# Editing a nanobody against an antibiotic biosynthesis monooxygenase

The target, an antibiotic biosynthesis monooxygenase from Actinomycetes: MSGAVKVLLYHRTGDVGGIEAAYHRVSRELAGVPGMLGNELLRSRHDPASFVVISTWESTAAFDEWEQGTEHKNTTAPLRPYRDGELARPFGIYEVTARY

The starting binder, a nanobody: QVQLVESGGGLVQVGGSLRLSCVVSGSVSGIYDIGWYRQAPGKRREMVADIFIFDYTSYAGSVKGRFTISRDNAKKTSYLQMNNVKPEDTGVYYCRLESSGEYWGQGTQVTVSS

Backbone model:
């Protein structure tokens, strides 16, 4: 897992059912994407309107290749309405440097 | 070294349209946030539109519904389509890129005349 990357996408909504449905739709279309190791929808226990979709990629190159592709951009469209509009940067990209 | 070159600025009449382009050149790994800012004389530079990973977008309230940001990753280019322009849209438009650092273009002048 050396070189693995975590990509966090921050969302804000009171429509829990809506974001969950969007997440499942997006995740089904992501099945089989080269280099994607998995993803999760997280809900904050401190702020119940705050959500994070976290995806794990085998490398920065794998993530960049998919993100720069043209047809895969439509795959994530269902989640865009739930973007956290209060954040100047509603995403984070982290390289995994340690793991147990 | 990363360079950003804006183009497409010029004189446009109120209610008209203009399309700005920003071409990214040089060695850059991953373009995660690219956007447009503008600065009118005597004012601070302000965000106009941003496009993030997965084509998430954000717009200043004053341009929502009139401006559209897009990008073409194969060409390393961002576009700002400006429709129904108003006098308050006059200013220098700057392209901003965030990857391993923050980069700015030199700007392109947009002047809206009646």
């Amino acid at each position: 897992m050396s070189g693995a990357v975590k990509v966090l996408l921050y969302h804000r909504t009171g429509d829990v059912g809506g974001i969950e449905a969007a997440y499942h739709r997006v995740s089904r279309e992501l099945a089989g994407v080269p280099g994607m190791l998995g993803n999760e929808l997280l809900r904050s226990r401190h702020d119940p309107a705050s959500f994070v979709v976290i995806s794990t990629w085998e490398s920065t190159a794998a993530f960049d290749e998919w993100e720069q592709g043209t047809e895969h951009k439509n795959t994530t469209a269902p989640l865009r309405p739930y973007r956290d509009g209060e954040l100047a940067r509603p995403f984070g990209i982290y390289e995994v440097t340690a793991r147990y | 070294q990363v360079q950003l070159v804006e183009s497409g600025g010029g004189l446009v009449q109120v209610g008209g349209s203009l399309r700005l382009s920003c071409v990214v050149s040089g060695s850059v790994s991953g373009i995660y946030d690219i956007g447009w800012y503008r600065q009118a004389p005597g004012k601070r530079r302000e965000m106009v539109a941003d496009i993030f990973i997965f084509d998430y977008t954000s717009y200043a309230g004053s341009v929502k519904g009139r401006f559209t940001i897009s990008r073409d990753n194969a060409k390393k280019t961002s576009y700002l389509q400006m429709n129904n322009v108003k006098p308050e849209d006059t200013g220098v438009y700057y392209c901003r890129l965030e990857s391993s650092g923050e980069y700015w273009g030199q700007g392109t002048q947009v002047t809206v005349s009646s």

The site combines hydrophobic strand residues (L9, F91, I93), a helical stretch carrying F63, D64, W66 and E67, and a basic edge (K73, R80, R83, R89). The nanobody meets it mainly with CDR1 and CDR2. Numbering runs sequentially along each chain, without an antibody scheme.

All structures and effects on binding here are computational judgments of a modelled interface, not measurements. Each candidate is made from the current lead and compared with it.

## I53L and F54S

We begin with I53L and F54S in CDR2, and the candidate ranks far worse. In the lead, I53 sits against the target's L9, F63, E67, F91 and I93, while F54 reaches W66 and T76 among others. Leucine shifts a branch point and serine removes a ring. No reliable pose emerges, and we cannot separate their effects.

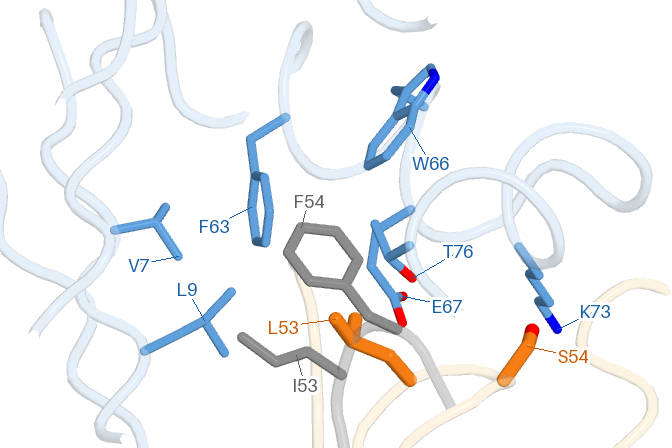
I53L and F54S laid onto the earlier pose near target L9, F63 and W66, with old side chains gray, new ones orange and target residues blue. Only one of the repeated predictions is pictured each time, with dashes for its possible hydrogen bonds; only those that persist from model to model count as bonds in the text.

## S29H and Y32R

The calculation disfavors S29H with Y32R, both in CDR1. Position 29 only grazes the target's D64 either way. Y32, however, lies against target F63, F91 and I93 and hydrogen-bonds to D64, whereas arginine offers just a hydrogen bond to target Q68. Losing the ring's hydrophobic packing is the likelier cost.

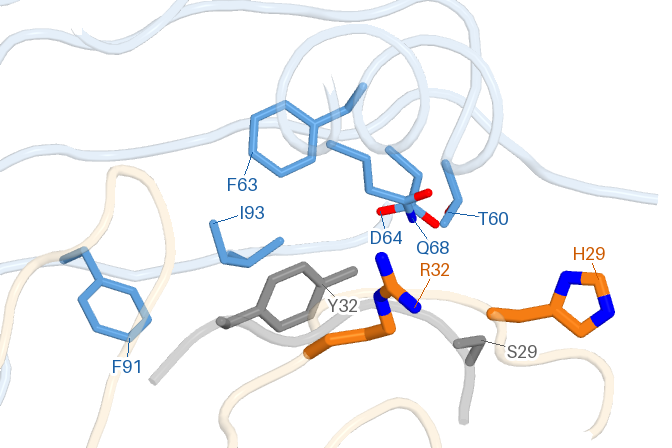
S29H and Y32R with target F63, D64, Q68 and F91.

## F54G

F54G ranks about level with the lead. Glycine gives up all the ring's packing, yet its backbone still hydrogen-bonds to target E67 and R80 and adds T76. Binder Y56 picks up target L9, while D55 loses its salt bridge to target K73. The ring appears dispensable, perhaps because the backbone does much of the work. We keep the lead.

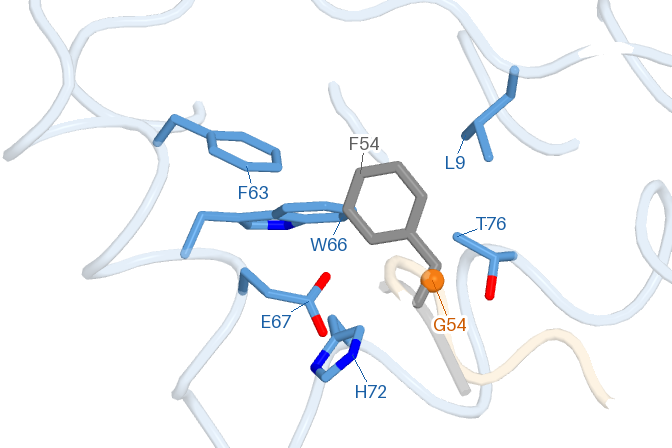
F54G with target L9, W66, E67 and T76.

## I53N and F54M

Pairing I53N with F54M ranks far worse, and leaves the binder without a dependable pose. Methionine stays hydrophobic, but asparagine brings a polar amide to the target's L9, F63 and F91. Since position 54 can lose its side chain, suspicion falls on 53, though this pair cannot settle it.

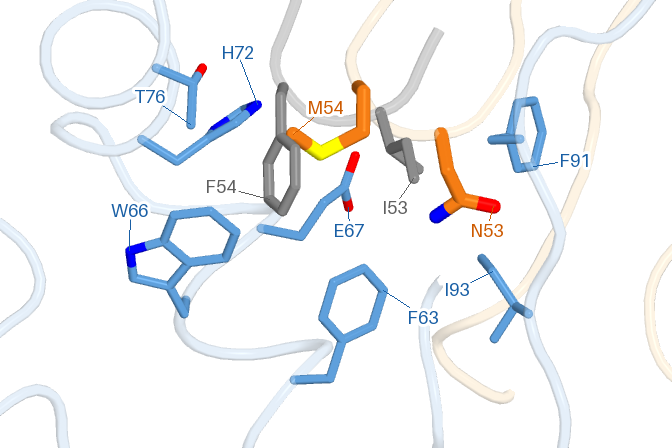
I53N and F54M with target F63, W66 and F91.

## F54D

F54D is disfavored by the calculation. There is no trustworthy pose to read, but the phenylalanine it replaces lies against target L9, W66 and E67. Given the glycine result, lost bulk seems an insufficient explanation. A carboxylate among hydrophobic groups, and beside another acid, is the more plausible problem.

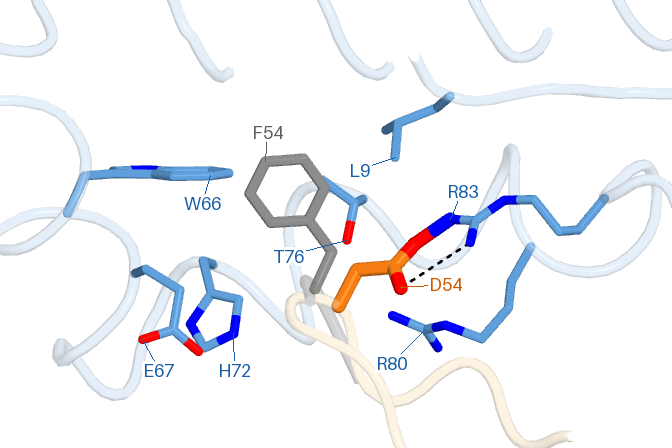
F54D with target L9, W66, E67 and R80.

## G30I and Y32N

With G30I and Y32N in CDR1, the candidate ranks worse. Isoleucine rests on the target's D64, which glycine only brushed, but asparagine keeps none of Y32's contacts. Binder D33 gains a salt bridge to target R89, while Y56 loses its hydrogen bond to target H11. Again the missing tyrosine is a suspect, although it has not been changed alone.

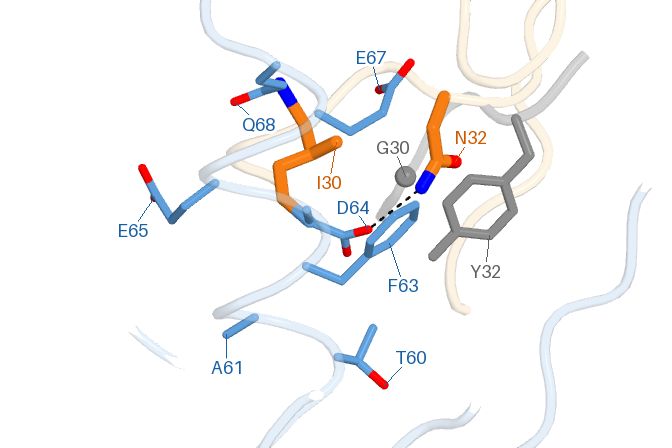
G30I and Y32N with target F63, D64 and Q68.

## T57I

T57I, in CDR2, ranks better and is carried forward. Both residues hydrogen-bond to target R83 through the backbone, so the direct contact does not explain the gain. Elsewhere, binder S29 gains a backbone hydrogen bond to target Q68 and Y56 reaches target L9, while F54 leaves its packing with target E67. The loops may simply sit a little differently.

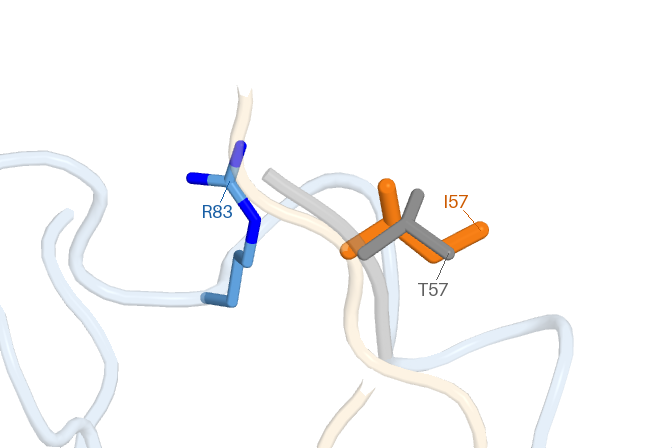
T57I beside target R83.

## G30R

The calculation strongly disfavors G30R, and cannot place the binder with confidence. G30 lies at the fringe of target D64 and Q68, so a positive charge might look attractive. Perhaps arginine is too long for the space, or disturbs the shape of CDR1.

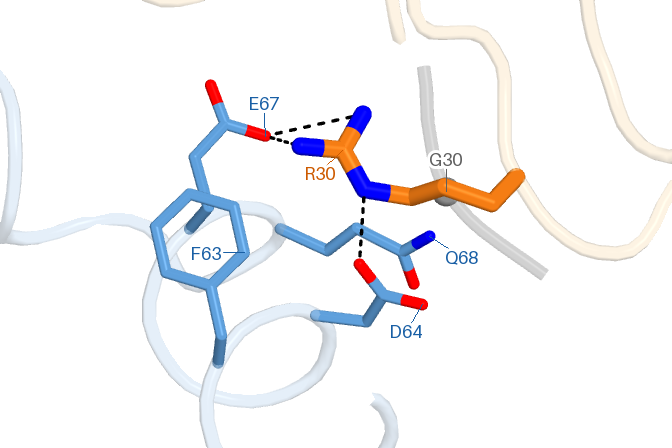
G30R with target D64, E67 and Q68.

## I53N

I53N on its own ranks far worse, with no reliable pose. This time we can assign the effect to position 53. Isoleucine fits against target L9, F63, F91 and I93, whose side chains offer an amide no hydrogen-bonding partners. That mismatch could also account for the earlier pair with F54M.

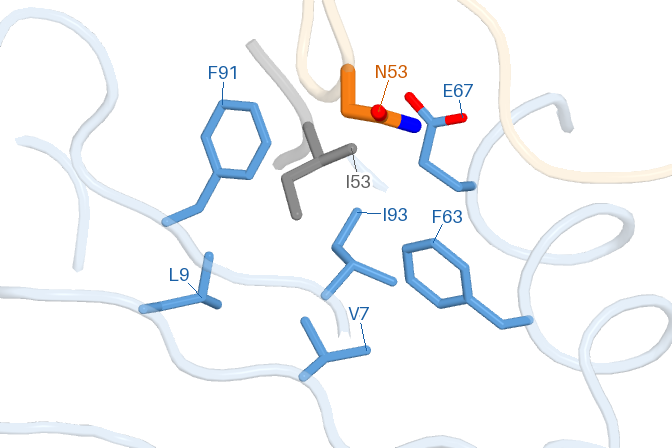
I53N with target L9, F63, F91 and I93.

## D55Q

D55Q, in CDR2, is heavily disfavored, and the modelled pose becomes uncertain. Aspartate lies against target K73 and R80, with a backbone hydrogen bond to R80, though it is also near the like-charged E67. Glutamine is neutral and longer. The short acid presumably suits those basic neighbors, or helps hold the loop's turn.

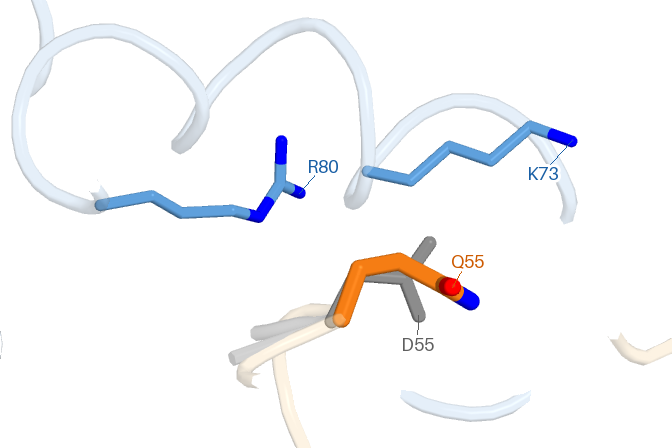
D55Q with target K73 and R80.

## F54W and I57L

Together, F54W and I57L rank far worse. In the lead, F54 fits against target L9, W66 and T76, and I57 bonds to target R83 through its backbone. Tryptophan may crowd the pocket, or leucine may alter the backbone's preferences. With two edits and no credible pose, both explanations remain open.

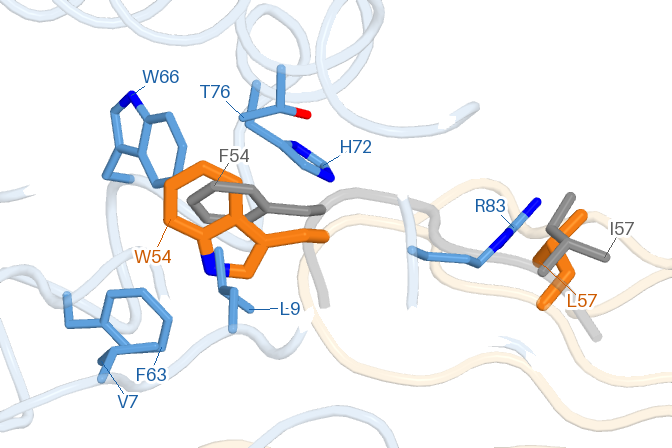
F54W and I57L with target L9, W66, T76 and R83.

## D33I

The calculation favors D33I, in CDR1, and it joins the lead. In the preceding lead, the aspartate has no lasting contact with the target. Isoleucine settles against the target's F91. A nonpolar side chain probably suits that aromatic surface better than a charge does, even with target R89 nearby.

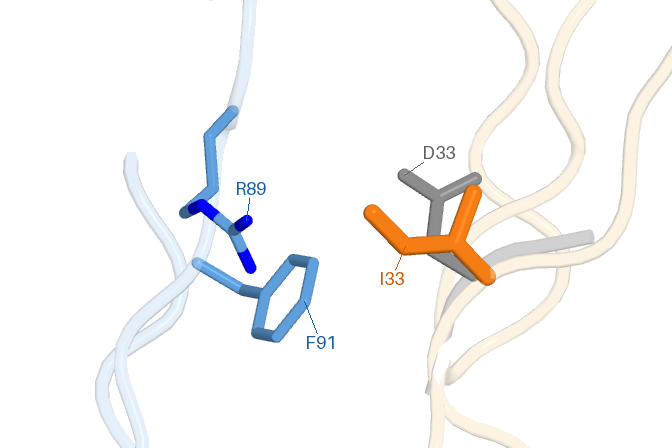
D33I with target R89 and F91.

## I33V and I57T

I33V with I57T leaves the ranking essentially unchanged, so the lead stays. Valine still touches target F91, and the restored threonine keeps the backbone bond to target R83. A smaller branched residue seems adequate at 33, and isoleucine may not be essential at 57, although the two effects could be offsetting.

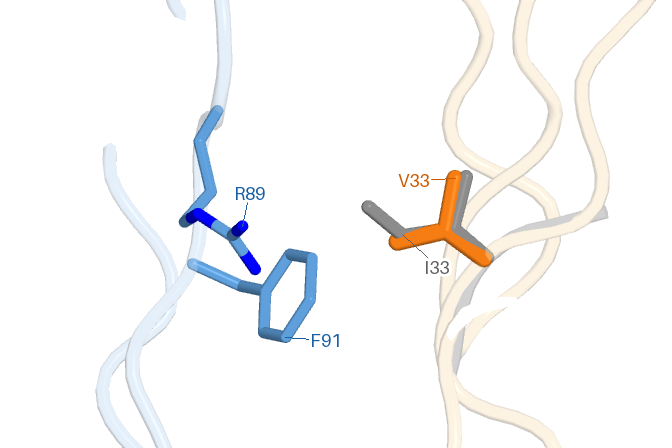
I33V with target R89 and F91.

## I33L and F52L

The candidate carrying I33L and, in CDR2, F52L ranks far worse. Both leucines still touch target F91, and L52 keeps P90 and adds R83. But binder I53 loses F91, and I57 loses its backbone bond to R83, despite a new salt bridge from binder D50 to that arginine. The altered shapes may unsettle CDR2, though we cannot say which edit is responsible.

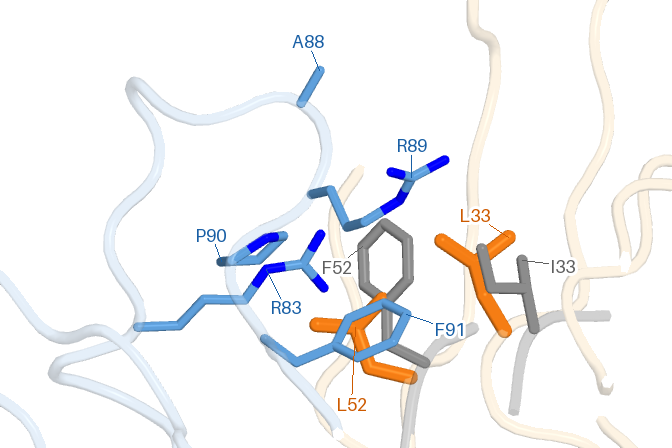
I33L and F52L with target R83, P90 and F91.

## Y56E

Y56E, in CDR2, is neither favored nor disfavored. Tyrosine contacts target L9, H11, R80 and R83, hydrogen-bonding to H11. Glutamate gives up L9 and H11, stays against both arginines and forms a salt bridge with R83. Charge pairing seems to compensate for the ring, and the lead retains tyrosine.

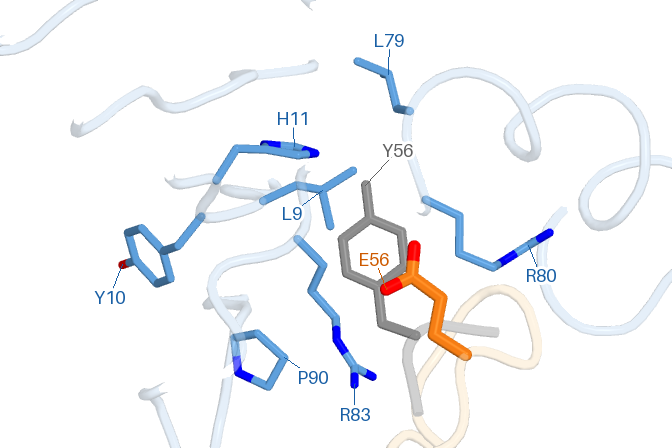
Y56E with target L9, H11, R80 and R83.

## I53K

I53K is strongly disfavored, and no convincing pose remains. Lysine could in principle pair with the target's E67, but isoleucine's other neighbors there are L9, F63 and F91. As with asparagine, burying a polar group among them is probably too costly.

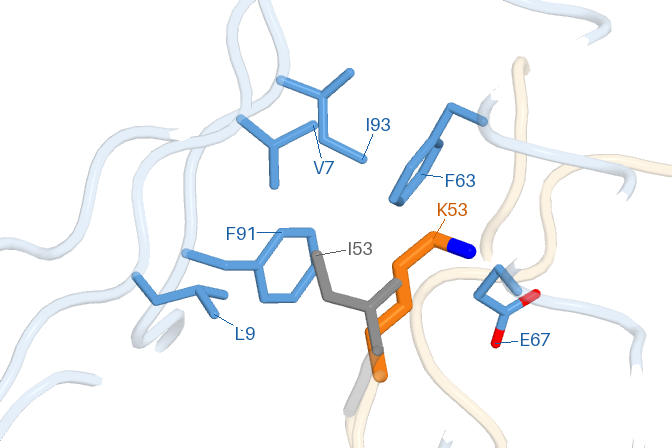
I53K with target L9, F63, E67 and F91.

## I31T

For I31T, in CDR1, the ranking holds about steady and the lead is unchanged. Either residue only skims target E67 and Q68. Unlike position 53, this spot has little contact to lose, which may be why it accepts a polar group.

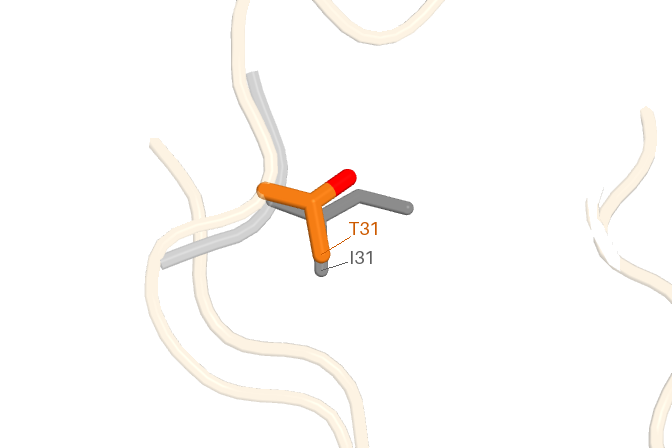
I31T, with no target residue close enough to be drawn.

## G30A and F54A

G30A with F54A ranks better, and both edits are carried forward. A30 rests against target D64. A54 gives up target L9 and F63 but still touches W66, with backbone hydrogen bonds to E67 and T76. Binder D55 now hydrogen-bonds to target H72 and the backbone of K73, and no longer sits close to E67. A small residue at 54 may let the loop settle more comfortably, but neither alanine is tested alone.

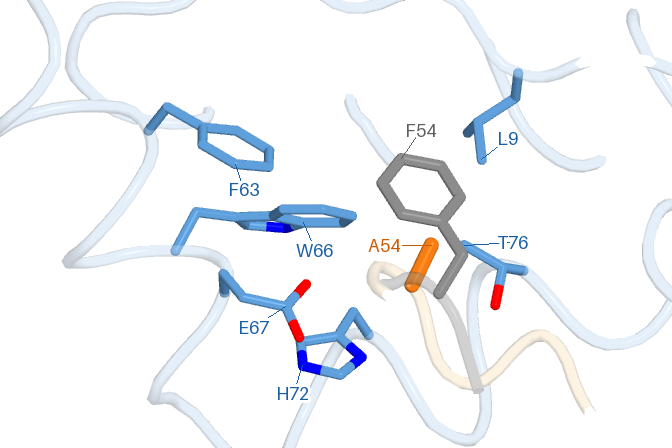
F54A with target W66, E67, H72 and T76.

## S58Y

S58Y, in CDR2, ranks worse. Serine hardly reaches target R83, while tyrosine lies across R83, D84, G85 and P90 and hydrogen-bonds to the D84 backbone. Meanwhile binder I53 loses target I93, and D55 loses target H72. The new contacts at the rim may come at the expense of the central fit.

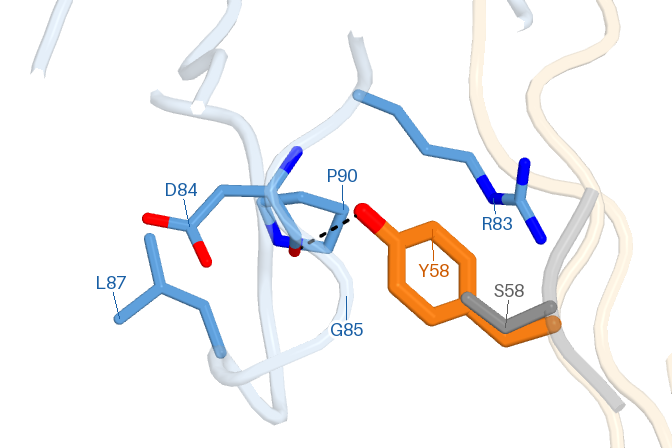
S58Y with target R83, D84, G85 and P90.

## What this target wants from a binder

The best design carries G30A, D33I, F54A and T57I. It ranks far better than the start, with a confidently predicted interface.

Its sequence is: QVQLVESGGGLVQVGGSLRLSCVVSGSVSAIYIIGWYRQAPGKRREMVADIFIADYISYAGSVKGRFTISRDNAKKTSYLQMNNVKPEDTGVYYCRLESSGEYWGQGTQVTVSS

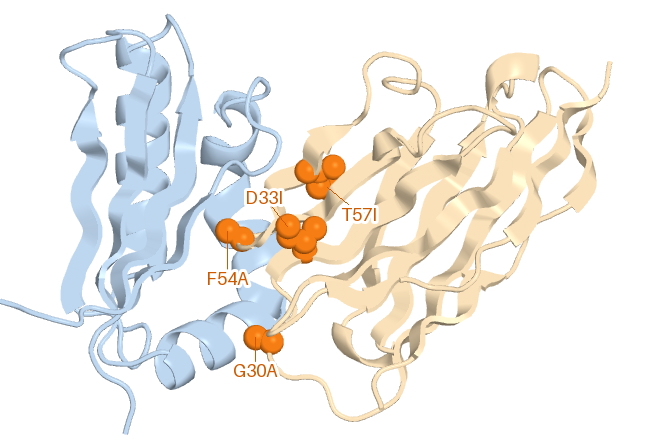
The final complex, with the target pale blue, the binder pale orange and side chains that differ from the start as orange spheres.

The predictions favor a hydrophobic center. Binder I53 fits against target L9, F63, F91 and I93, while Y32, I33 and F52 gather around F91, and Y32 also hydrogen-bonds to target D64. Isoleucine is preferred at 53, and isoleucine or probably valine at 33. The rings at 32 and 52 look worth keeping, though the evidence comes from paired edits.

Around that center, the predictions favor a short acid at binder position 55, facing target H72, K73 and R80. Position 54 can be small, with its backbone bonding to target E67 and T76, and alanines at 30 and 54 do well together. Position 56 accepts tyrosine or glutamate beside the target's arginines, and 57 holds target R83 through its backbone. Binder R71 and E98, never edited, form modelled salt bridges to target E67 and R89.

The calculation argues against polar or charged residues at binder position 53, aspartate at 54, glutamine at 55, arginine at 30 and tyrosine at 58. Added contacts at the edge do not improve predicted binding here when the central fit loosens.